# Reading a nanobody interface through its mutations

The target was mitochondrial succinate dehydrogenase assembly factor 2 from Paramecium, possibly a single domain of it.

Target sequence: MASKNFISKRVAEQFTKNIILPNRPKDLHSYQKMLMHRCTNLGMKELDIILGRWSQEFVPKMNYEELNQMESEILDLDTIDIYNLLLQVKVAEELKPLEQLKYVQEIRNYALKGLI

Starting nanobody (VHH) sequence: EVQLLESGGGEVQPGGSLRLSCAASGFTISTHYMSWYRQAPGKQREWVSTILTNGLTIYAESVKGRFTISRDNAKNTLYLQMSSLRAEDTAVYYCAAVKLRLGRRGSLNSGKLSYWGQGTLVTVKP

Predicted starting complex, target first:
Amino acid sequence: MASKNFISKRVAEQFTKNIILPNRPKDLHSYQKMLMHRCTNLGMKELDIILGRWSQEFVPKMNYEELNQMESEILDLDTIDIYNLLLQVKVAEELKPLEQLKYVQEIRNYALKGLI
Amino acid sequence: EVQLLESGGGEVQPGGSLRLSCAASGFTISTHYMSWYRQAPGKQREWVSTILTNGLTIYAESVKGRFTISRDNAKNTLYLQMSSLRAEDTAVYYCAAVKLRLGRRGSLNSGKLSYWGQGTLVTVKP
């Protein structure tokens, strides 16, 4: 309900100074290595296995723009949302718009086809 | 303080166009998924469009080809260009920022958070 609740002060404080983002590596090889490490180390076993395996197979073949797109679609989400979006049958309503994203579809298809 | 302020709503004839704006303060919109939602009287709020951090855009099927989401990072402002408007597009339109994981650094105290504007009314006359 659009008029329901005011955003809390705690929420507002977390938005303050969204300026501390890690620098993205400029060279392709370093960026590939960083993203494969992140995909394998999200902290949930099933997700780390599936996304990690997908990343080991596909990230080395991706160019900088493709990596940036995958990072924006997948790794910018927190781990619980990544798990829900990629691996659960019932996706939370706020994540459903993301189901149309290229890498969401590719990774879901990878997991569905049982390559793990 | 985080604020999202929508503007640009109004009355329009069928087939007409409007451009909505959402001025953001207290955070940088380019580091967030930014979305438009709408709510018609007596109906549940529905998702309209989202722009991702890298600029990729996605749309609800009902608005594809008619609406364009965009942003101007220098002005910290989100836009929705609406064209070929129909009576069923009549709604209050809301700008939203979906909190992304701040954990590109891995050390953030996270909660799933979203922030909403107050809305701007679009009326498409029958």
């Amino acid at each position: 309900m659009a008029s329901k609740n005011f955003i809390s002060k705690r929420v507002a404080e977390q938005f303050t100074k969204n300026i501390i983002l890690p620098n993205r590596p400029k060279d392709l090889h370093s960026y590939q290595k960083m993203l494969m490490h992140r995909c394998t180390n999200l902290g949930m076993k099933e997700l780390d296995i599936i996304l990690g395996r997908w990343s080991q197979e596909f990230v080395p073949k991706m160019n900088y723009e493709e990596l940036n797109q995958m990072e924006s679609e997948i790794l910018d989400l927190d781990t619980i949302d990544i798990y829900n979006l990629l691996l659960q049958v019932k996706v939370a309503e706020e994540l459903k718009p993301l189901e149309q994203l290229k890498y969401v579809q590719e990774i879901r298809n990878y997991a569905l086809k049982g390559l793990i | 303080e985080v604020q999202l302020l929508e503007s640009g709503g109004g009355e329009v004839q069928p087939g007409g166009s409007l451009r909505l704006s959402c001025a953001a303060s207290g955070f940088t919109i380019s580091t967030h998924y930014m979305s438009w939602y709408r709510q018609a009287p007596g109906k549940q709020r529905e998702w309209v469009s989202t722009i991702l951090t890298n600029g990729l855009t996605i749309y609800a099927e009902s608005v594809k080809g008619r609406f364009t989401i965009s942003r101007d990072n220098a002005k910290n402002t989100l836009y929705l260009q609406m064209s070929s408007l129909r009576a069923e597009d009549t709604a209050v339109y809301y700008c939203a920022a979906v909190k992304l994981r701040l954990g590109r650094r891995g050390s953030l105290n996270s909660g799933k958070l979203s922030y909403w504007g107050q809305g701007t009314l679009v009326t498409v006359k029958p």

Numbering runs sequentially along each chain and follows no antibody scheme. Every structure and binding effect here came from computational prediction, with nothing measured.

The largely helical site mixed acidic target residues (Glu73, Asp76, Asp78, Asp81, Glu94) with nonpolar ones (Leu77, Pro97, Leu98, Leu101). The nanobody met it with all three binding loops, CDR1 to CDR3, and part of its framework. Each round applied mutations to the best binder design so far.

## Round 1

The mutations were p.Leu52Asn, p.Ile58Leu and p.Leu113Ile. In CDR2, Leu52 had rested against target Glu73 and Leu101, and Ile58 against target Pro97, Leu98, Gln100 and Leu101. CDR3's Leu113 had no lasting contact.

With these in place, predicted binding fell. No reliable pose emerged, though polar asparagine may have been a poor partner for target Leu101.

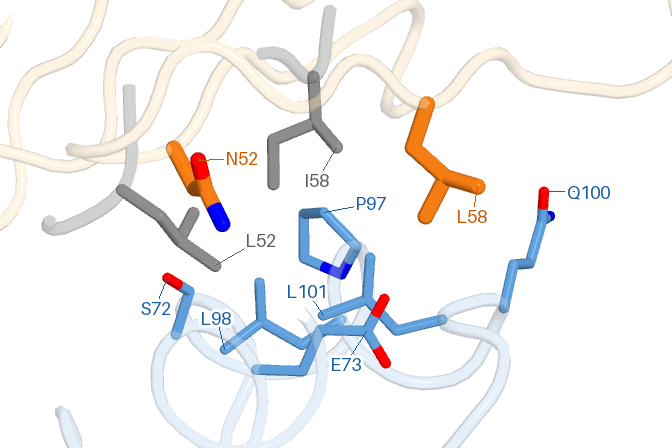
Mutations p.Ile58Leu and p.Leu52Asn (old side chains gray, new orange) are shown with target Glu73, Pro97, Leu98 and Leu101 (blue). Dashes in these pictures mark polar contacts in a single prediction; some don't hold up in repeat predictions, and the text doesn't count them.

## Round 2

Mutation p.Tyr59Arg replaced a CDR2 tyrosine that only grazed target Gln100. Compared with the starting design, predicted binding was better, and the mutation was kept.

Arginine also only grazed that residue. The pose shifted, but the contacts did not explain the gain.

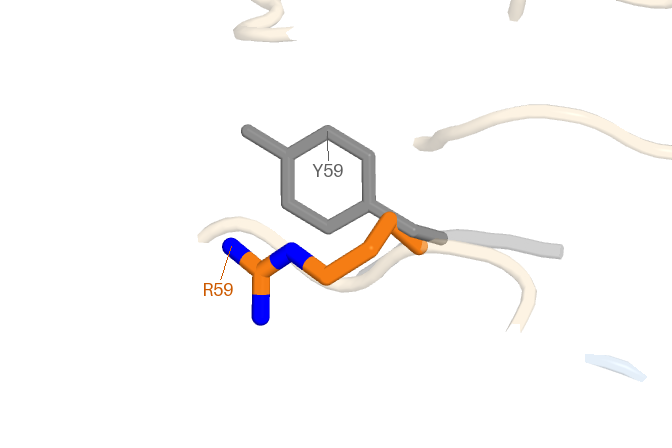
Mutation p.Tyr59Arg is shown, with no target residue near enough to draw.

## Round 3

Mutation p.Tyr115Phe removed the hydroxyl from a CDR3 residue with no consistent target contact. Grafting it onto the best design so far left the modelled grip about the same, and it was not kept.

In a shifted pose, phenylalanine lay against target Ile7 and Phe15, showing that added nonpolar contact need not improve a prediction.

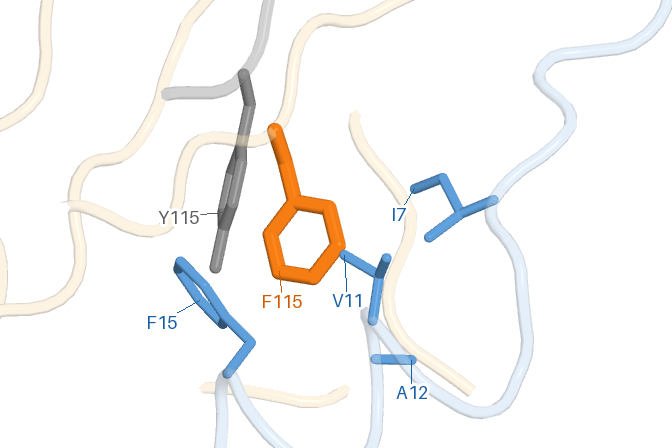
Mutation p.Tyr115Phe is shown with target Ile7, Val11, Ala12 and Phe15.

## Round 4

Mutation p.Leu52Tyr enlarged the CDR2 residue resting on target Glu73 and Leu101. In this variant, the binder's predicted hold was far weaker.

The binder could not be placed reliably. Perhaps the ring was too bulky for the space leucine occupied.

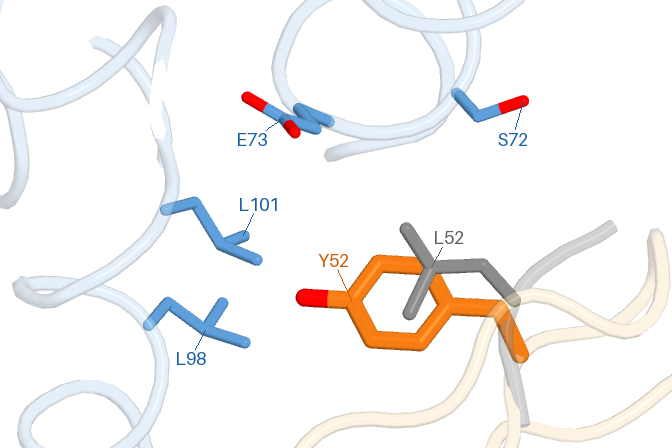
Mutation p.Leu52Tyr is shown with target Ser72, Glu73, Leu98 and Leu101.

## Round 5

This round combined p.Leu56Arg, p.Arg59Tyr and p.Val98Lys. The old contacts were all faint: CDR2's Leu56 with target Gln69, Glu73 and Leu101, binder Arg59 with target Gln100, and CDR3's Val98 with target Glu94. With the three in place, predicted binding rose sharply, and all were carried forward.

The pose shifted. Binder Arg56 lay against target Gln69 and formed a salt bridge with Glu73, while binder Lys98 bridged to target Asp81. The restored Tyr59 remained peripheral. Binder Leu52 lost its packing on target Glu73, as did binder Ile58 on target Pro97. Trading underused nonpolar side chains for charges complementing nearby acids probably outweighed those losses, although this round isolated neither bridge.

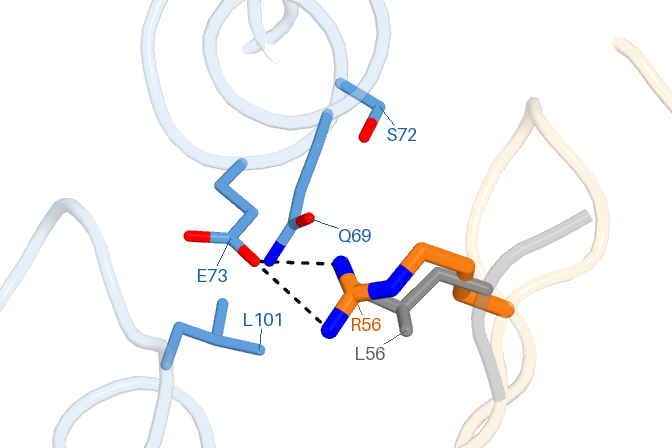
Mutation p.Leu56Arg is shown with target Gln69, Ser72, Glu73 and Leu101.

## Round 6

Next came p.Leu52Thr, p.Ile58Leu and p.Leu102Pro. Binder Leu52 and Ile58 had both touched target Leu101, the latter also Gln100, while binder Leu102 skimmed target Asp76. Against the round 5 design, predicted binding was far worse.

No dependable pose resulted. Threonine may have reduced nonpolar packing, or proline may have distorted CDR3.

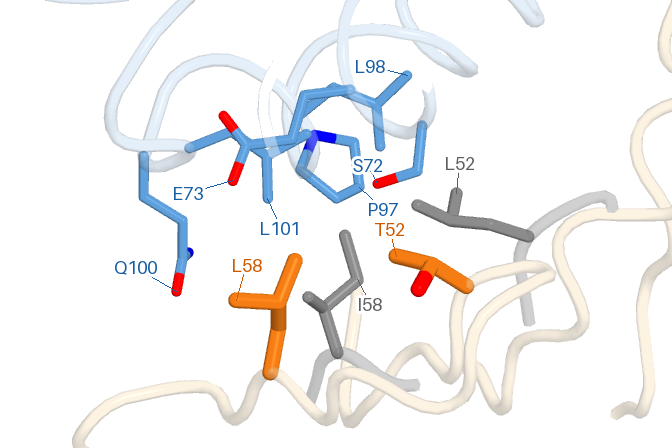
Mutations p.Ile58Leu and p.Leu52Thr are shown with target Glu73, Leu98, Gln100 and Leu101.

## Round 7

Mutation p.Arg101Phe replaced a CDR3 arginine that shared a backbone hydrogen bond with target Asp76, lay against Asp78 and approached the target's likewise positive Arg38. Introducing it loosened the predicted grip.

Phenylalanine kept both the bond and the packing. Positive charge in this acidic neighborhood may have been worth more than the repulsion it cost.

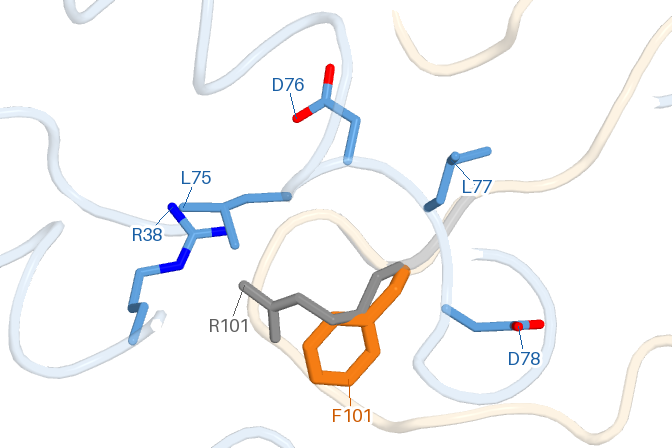
Mutation p.Arg101Phe is shown with target Arg38, Asp76 and Asp78.

## Round 8

The mutations were p.Thr53Pro, p.Leu100Tyr and p.Asn109Thr. Binder Thr53 had hydrogen-bonded to target Asp76, binder Leu100 had leaned on that same residue, and binder Asn109 had no regular partner. In this variant, the computed hold was far weaker.

The pose was uncertain. Proline lacks threonine's hydrogen-bond donors, making it a plausible but unproven cause.

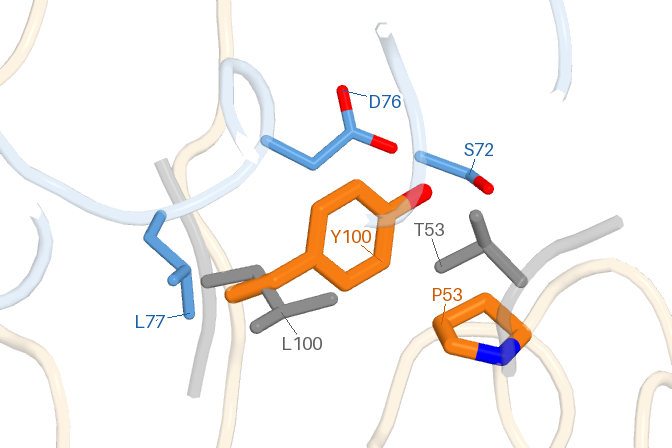
Mutations p.Leu100Tyr and p.Thr53Pro are shown with target Ser72, Asp76 and Leu77.

## Round 9

CDR3 received p.Lys98Val, p.Leu100Ser and p.Arg101Thr. The lysine had bridged to target Asp81, the leucine had touched target Asp76, and the arginine had met target Asp76 and Asp78. With these mutations in place, predicted binding fell.

Valine rested on target Glu94, serine made only faint contacts, and threonine kept the backbone bond to target Asp76 while bonding to the backbone of Leu77. New salt bridges joined binder Arg45 and Lys99 to target Glu93 and Asp78, respectively, but apparently could not offset the lost interactions.

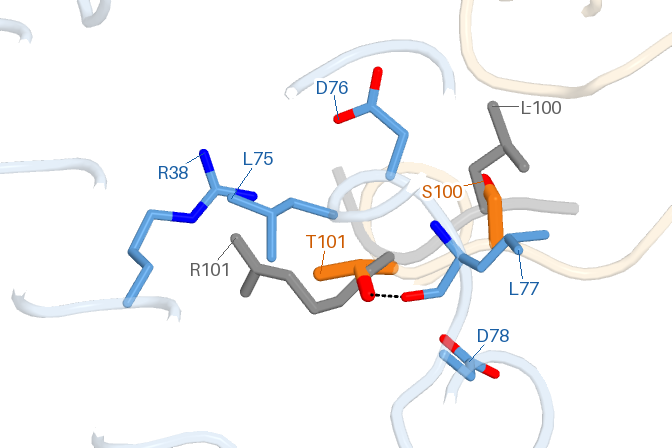
Mutations p.Arg101Thr and p.Leu100Ser are shown with target Arg38, Asp76, Leu77 and Asp78.

## Round 10

Mutation p.Leu52Phe replaced the leucine resting on target Leu101. Relative to the best design so far, modelled binding was far worse.

The ring reached target Leu98 and Leu101, but the pose shifted and binder Asn54 lost its packing against target Ser72. Together with the tyrosine result, this suggested that aromatic bulk fitted poorly here, with or without a hydroxyl.

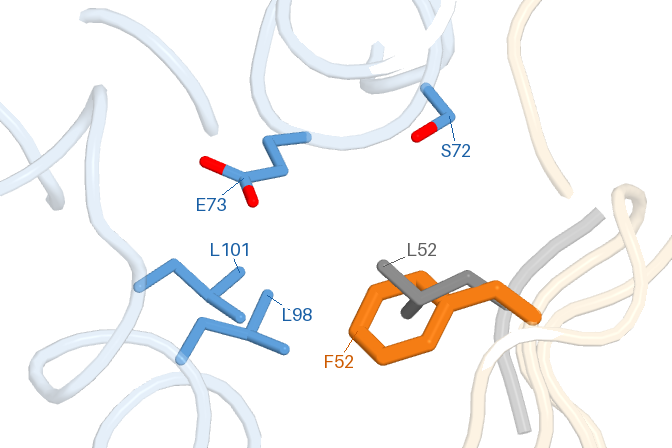
Mutation p.Leu52Phe is shown with target Ser72, Glu73, Leu98 and Leu101.

## Round 11

This round joined p.Ile58Leu, p.Lys98Asn and p.Gly111Phe. Binder Ile58 had touched target Gln100 and Leu101, while binder Lys98 and the Gly111 backbone both engaged target Asp81. Grafting in the three greatly loosened the predicted grip.

No trustworthy pose emerged. Altering both partners of target Asp81 may have been costly.

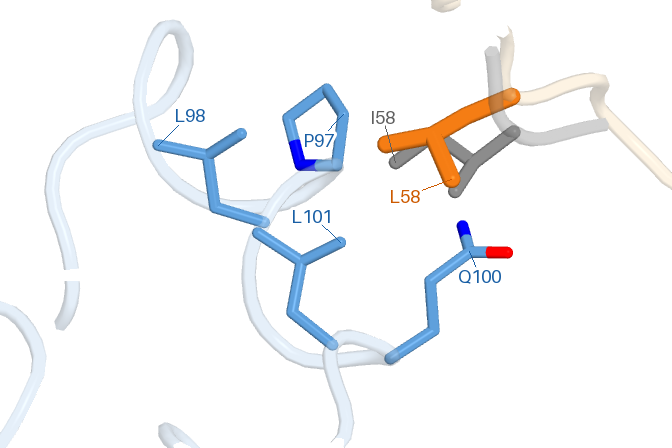
Mutation p.Ile58Leu is shown with target Pro97, Leu98, Gln100 and Leu101.

## Round 12

Mutation p.Lys98Ala shortened the CDR3 side chain paired with target Asp81. In this variant, the expected hold was far weaker.

The pose was unresolved, but this single mutation isolated the lysine's importance. Its salt bridge, which small, neutral alanine cannot form, was the likely reason.

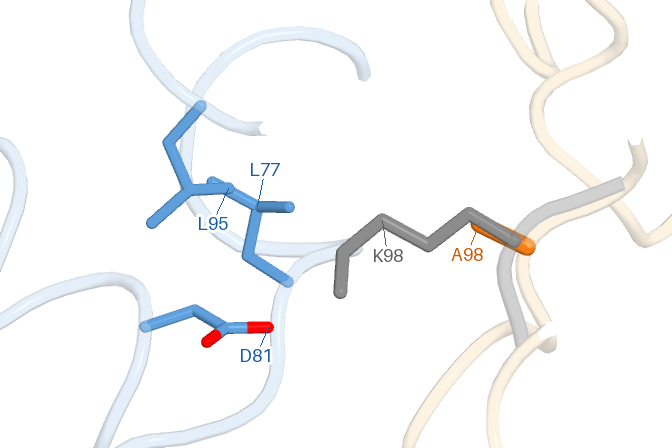
Mutation p.Lys98Ala, laid onto the earlier design's pose, is shown with target Leu77, Asp81 and Leu95.

## Round 13

The mutations were p.Ile58Leu, p.Lys98Val and p.Leu102Pro. The old residues had respectively rested on target Gln100 and Leu101, bridged to Asp81 and brushed Asp76. With the three in place, predicted binding fell steeply.

The binder had no reliable placement. Losing the lysine probably contributed, though the other mutations could have too.

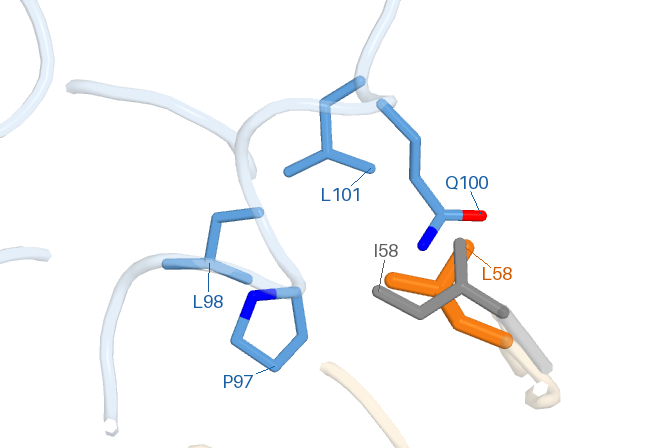
Mutation p.Ile58Leu is shown beside target Pro97, Leu98, Gln100 and Leu101.

## Round 14

Next came p.Thr53Glu, p.Lys112His and p.Leu113Tyr. The threonine had hydrogen-bonded to target Asp76, while the lysine grazed target Glu94 and the leucine lay against it. Compared with the best design so far, computed binding was far worse.

No clear pose resulted. The new glutamate may have repelled target Asp76, but it was not tested alone.

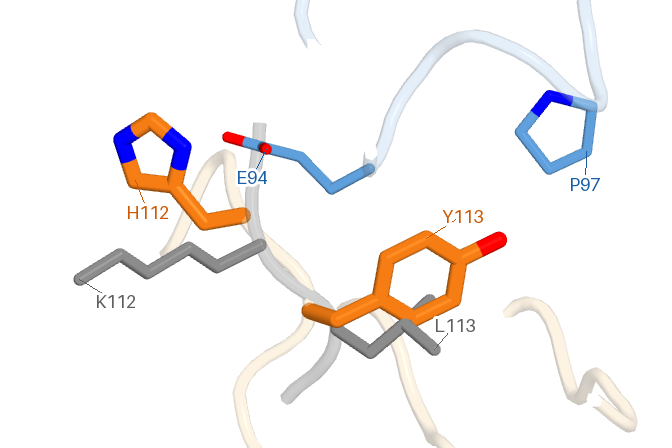
Mutations p.Lys112His and p.Leu113Tyr are shown with target Glu94 and Pro97.

## Round 15

Mutation p.Gly111Phe, now alone, replaced the CDR3 glycine whose backbone hydrogen-bonded to target Asp81. Adding it loosened the modelled grip.

The pose shifted, and although binder Leu100 gained contact with target Leu77, phenylalanine found no stable partner. Glycine's small size and flexibility probably let the backbone approach the acid.

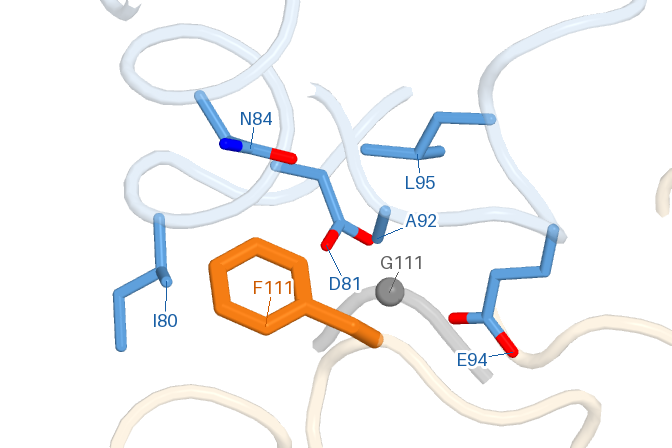
Mutation p.Gly111Phe is shown with target Ile80, Asp81, Asn84 and Glu94.

## Round 16

This round combined p.Tyr33Met, p.Asn54Thr and p.Ser107Arg. CDR1's Tyr33 had hydrogen-bonded to the backbone of target Ser72 and rested on Asp76, Leu77 and Leu98. Binder Asn54 had bonded to target Asn68 and Ser72, while binder Ser107 lacked lasting contact. In this variant, the predicted hold was far weaker.

Methionine retained only target Leu98, threonine skimmed target Ser72, and arginine stayed unengaged. In the shifted pose, binder Tyr37 and Arg45 reached target Glu93, but binder Thr53 lost its bond to target Asp76. The dismantled hydrogen-bond network probably explained the decline.

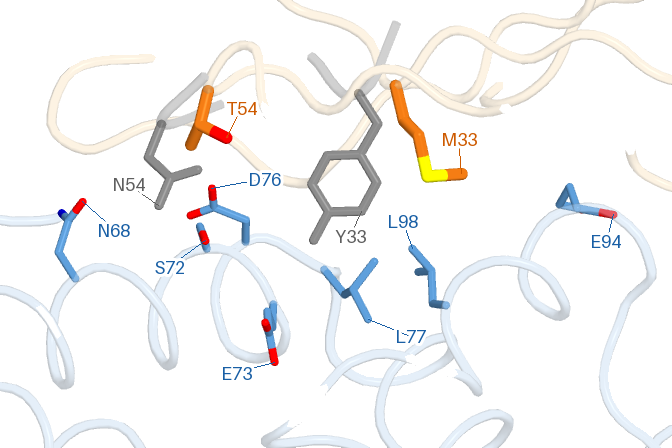
Mutations p.Tyr33Met and p.Asn54Thr are shown with target Asn68, Ser72, Asp76 and Leu98.

## Round 17

The mutations were p.Tyr33Arg, p.Ile58Leu and p.Ser107Thr. The tyrosine had engaged target Ser72, Asp76, Leu77 and Leu98, the isoleucine target Gln100 and Leu101, and the serine nothing consistently. Grafting them in greatly loosened the predicted grip.

The binder adopted a different pose. Arginine bridged to target Asp81 and Glu94 and touched Leu95, leucine met target Leu98, and threonine remained unengaged. The new salt bridges apparently could not replace the earlier arrangement.

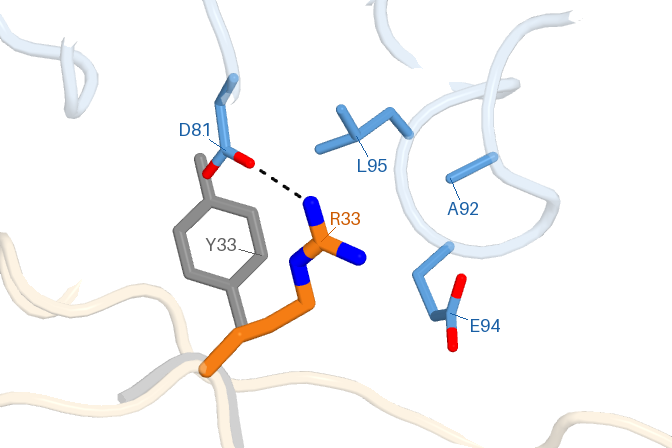
Mutation p.Tyr33Arg is shown with target Asp81, Glu94 and Leu95, with the old binder laid onto the new pose.

## The best design

The round 5 design ranked highest, with a confidently modelled interface and far better predicted binding than the start. It differed from the start only by p.Leu56Arg and p.Val98Lys.

Final sequence: EVQLLESGGGEVQPGGSLRLSCAASGFTISTHYMSWYRQAPGKQREWVSTILTNGRTIYAESVKGRFTISRDNAKNTLYLQMSSLRAEDTAVYYCAAKKLRLGRRGSLNSGKLSYWGQGTLVTVKP

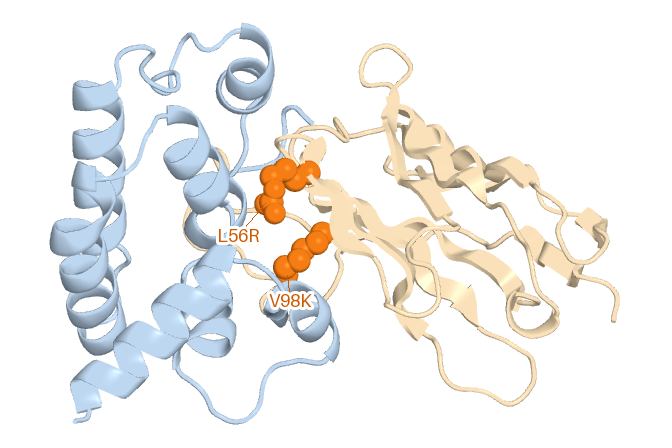
The whole final complex shows the target in pale blue, the binder in pale orange, and side chains differing from the start as orange spheres.

## What this target wants

The predictions favored long, positive binder side chains within reach of target acids: Lys98 at target Asp81, Arg101 near target Asp78 and, though never tested alone, Arg56 at target Glu73. They also favored an aliphatic leucine at binder position 52 against target Leu101, and glycine at binder position 111. Combined mutations suggested keeping the binder's aromatic Tyr33 and small, polar Thr53 and Asn54, which supplied hydrogen bonds around target Ser72 and Asp76.

The predictions argued against aromatic rings at binder positions 52, 101 and 111, and against neutral replacements for Lys98. Less certainly, since they only appeared alongside other mutations, p.Ile58Leu, glutamate at binder position 53 and proline at 53 or 102 were also disfavored.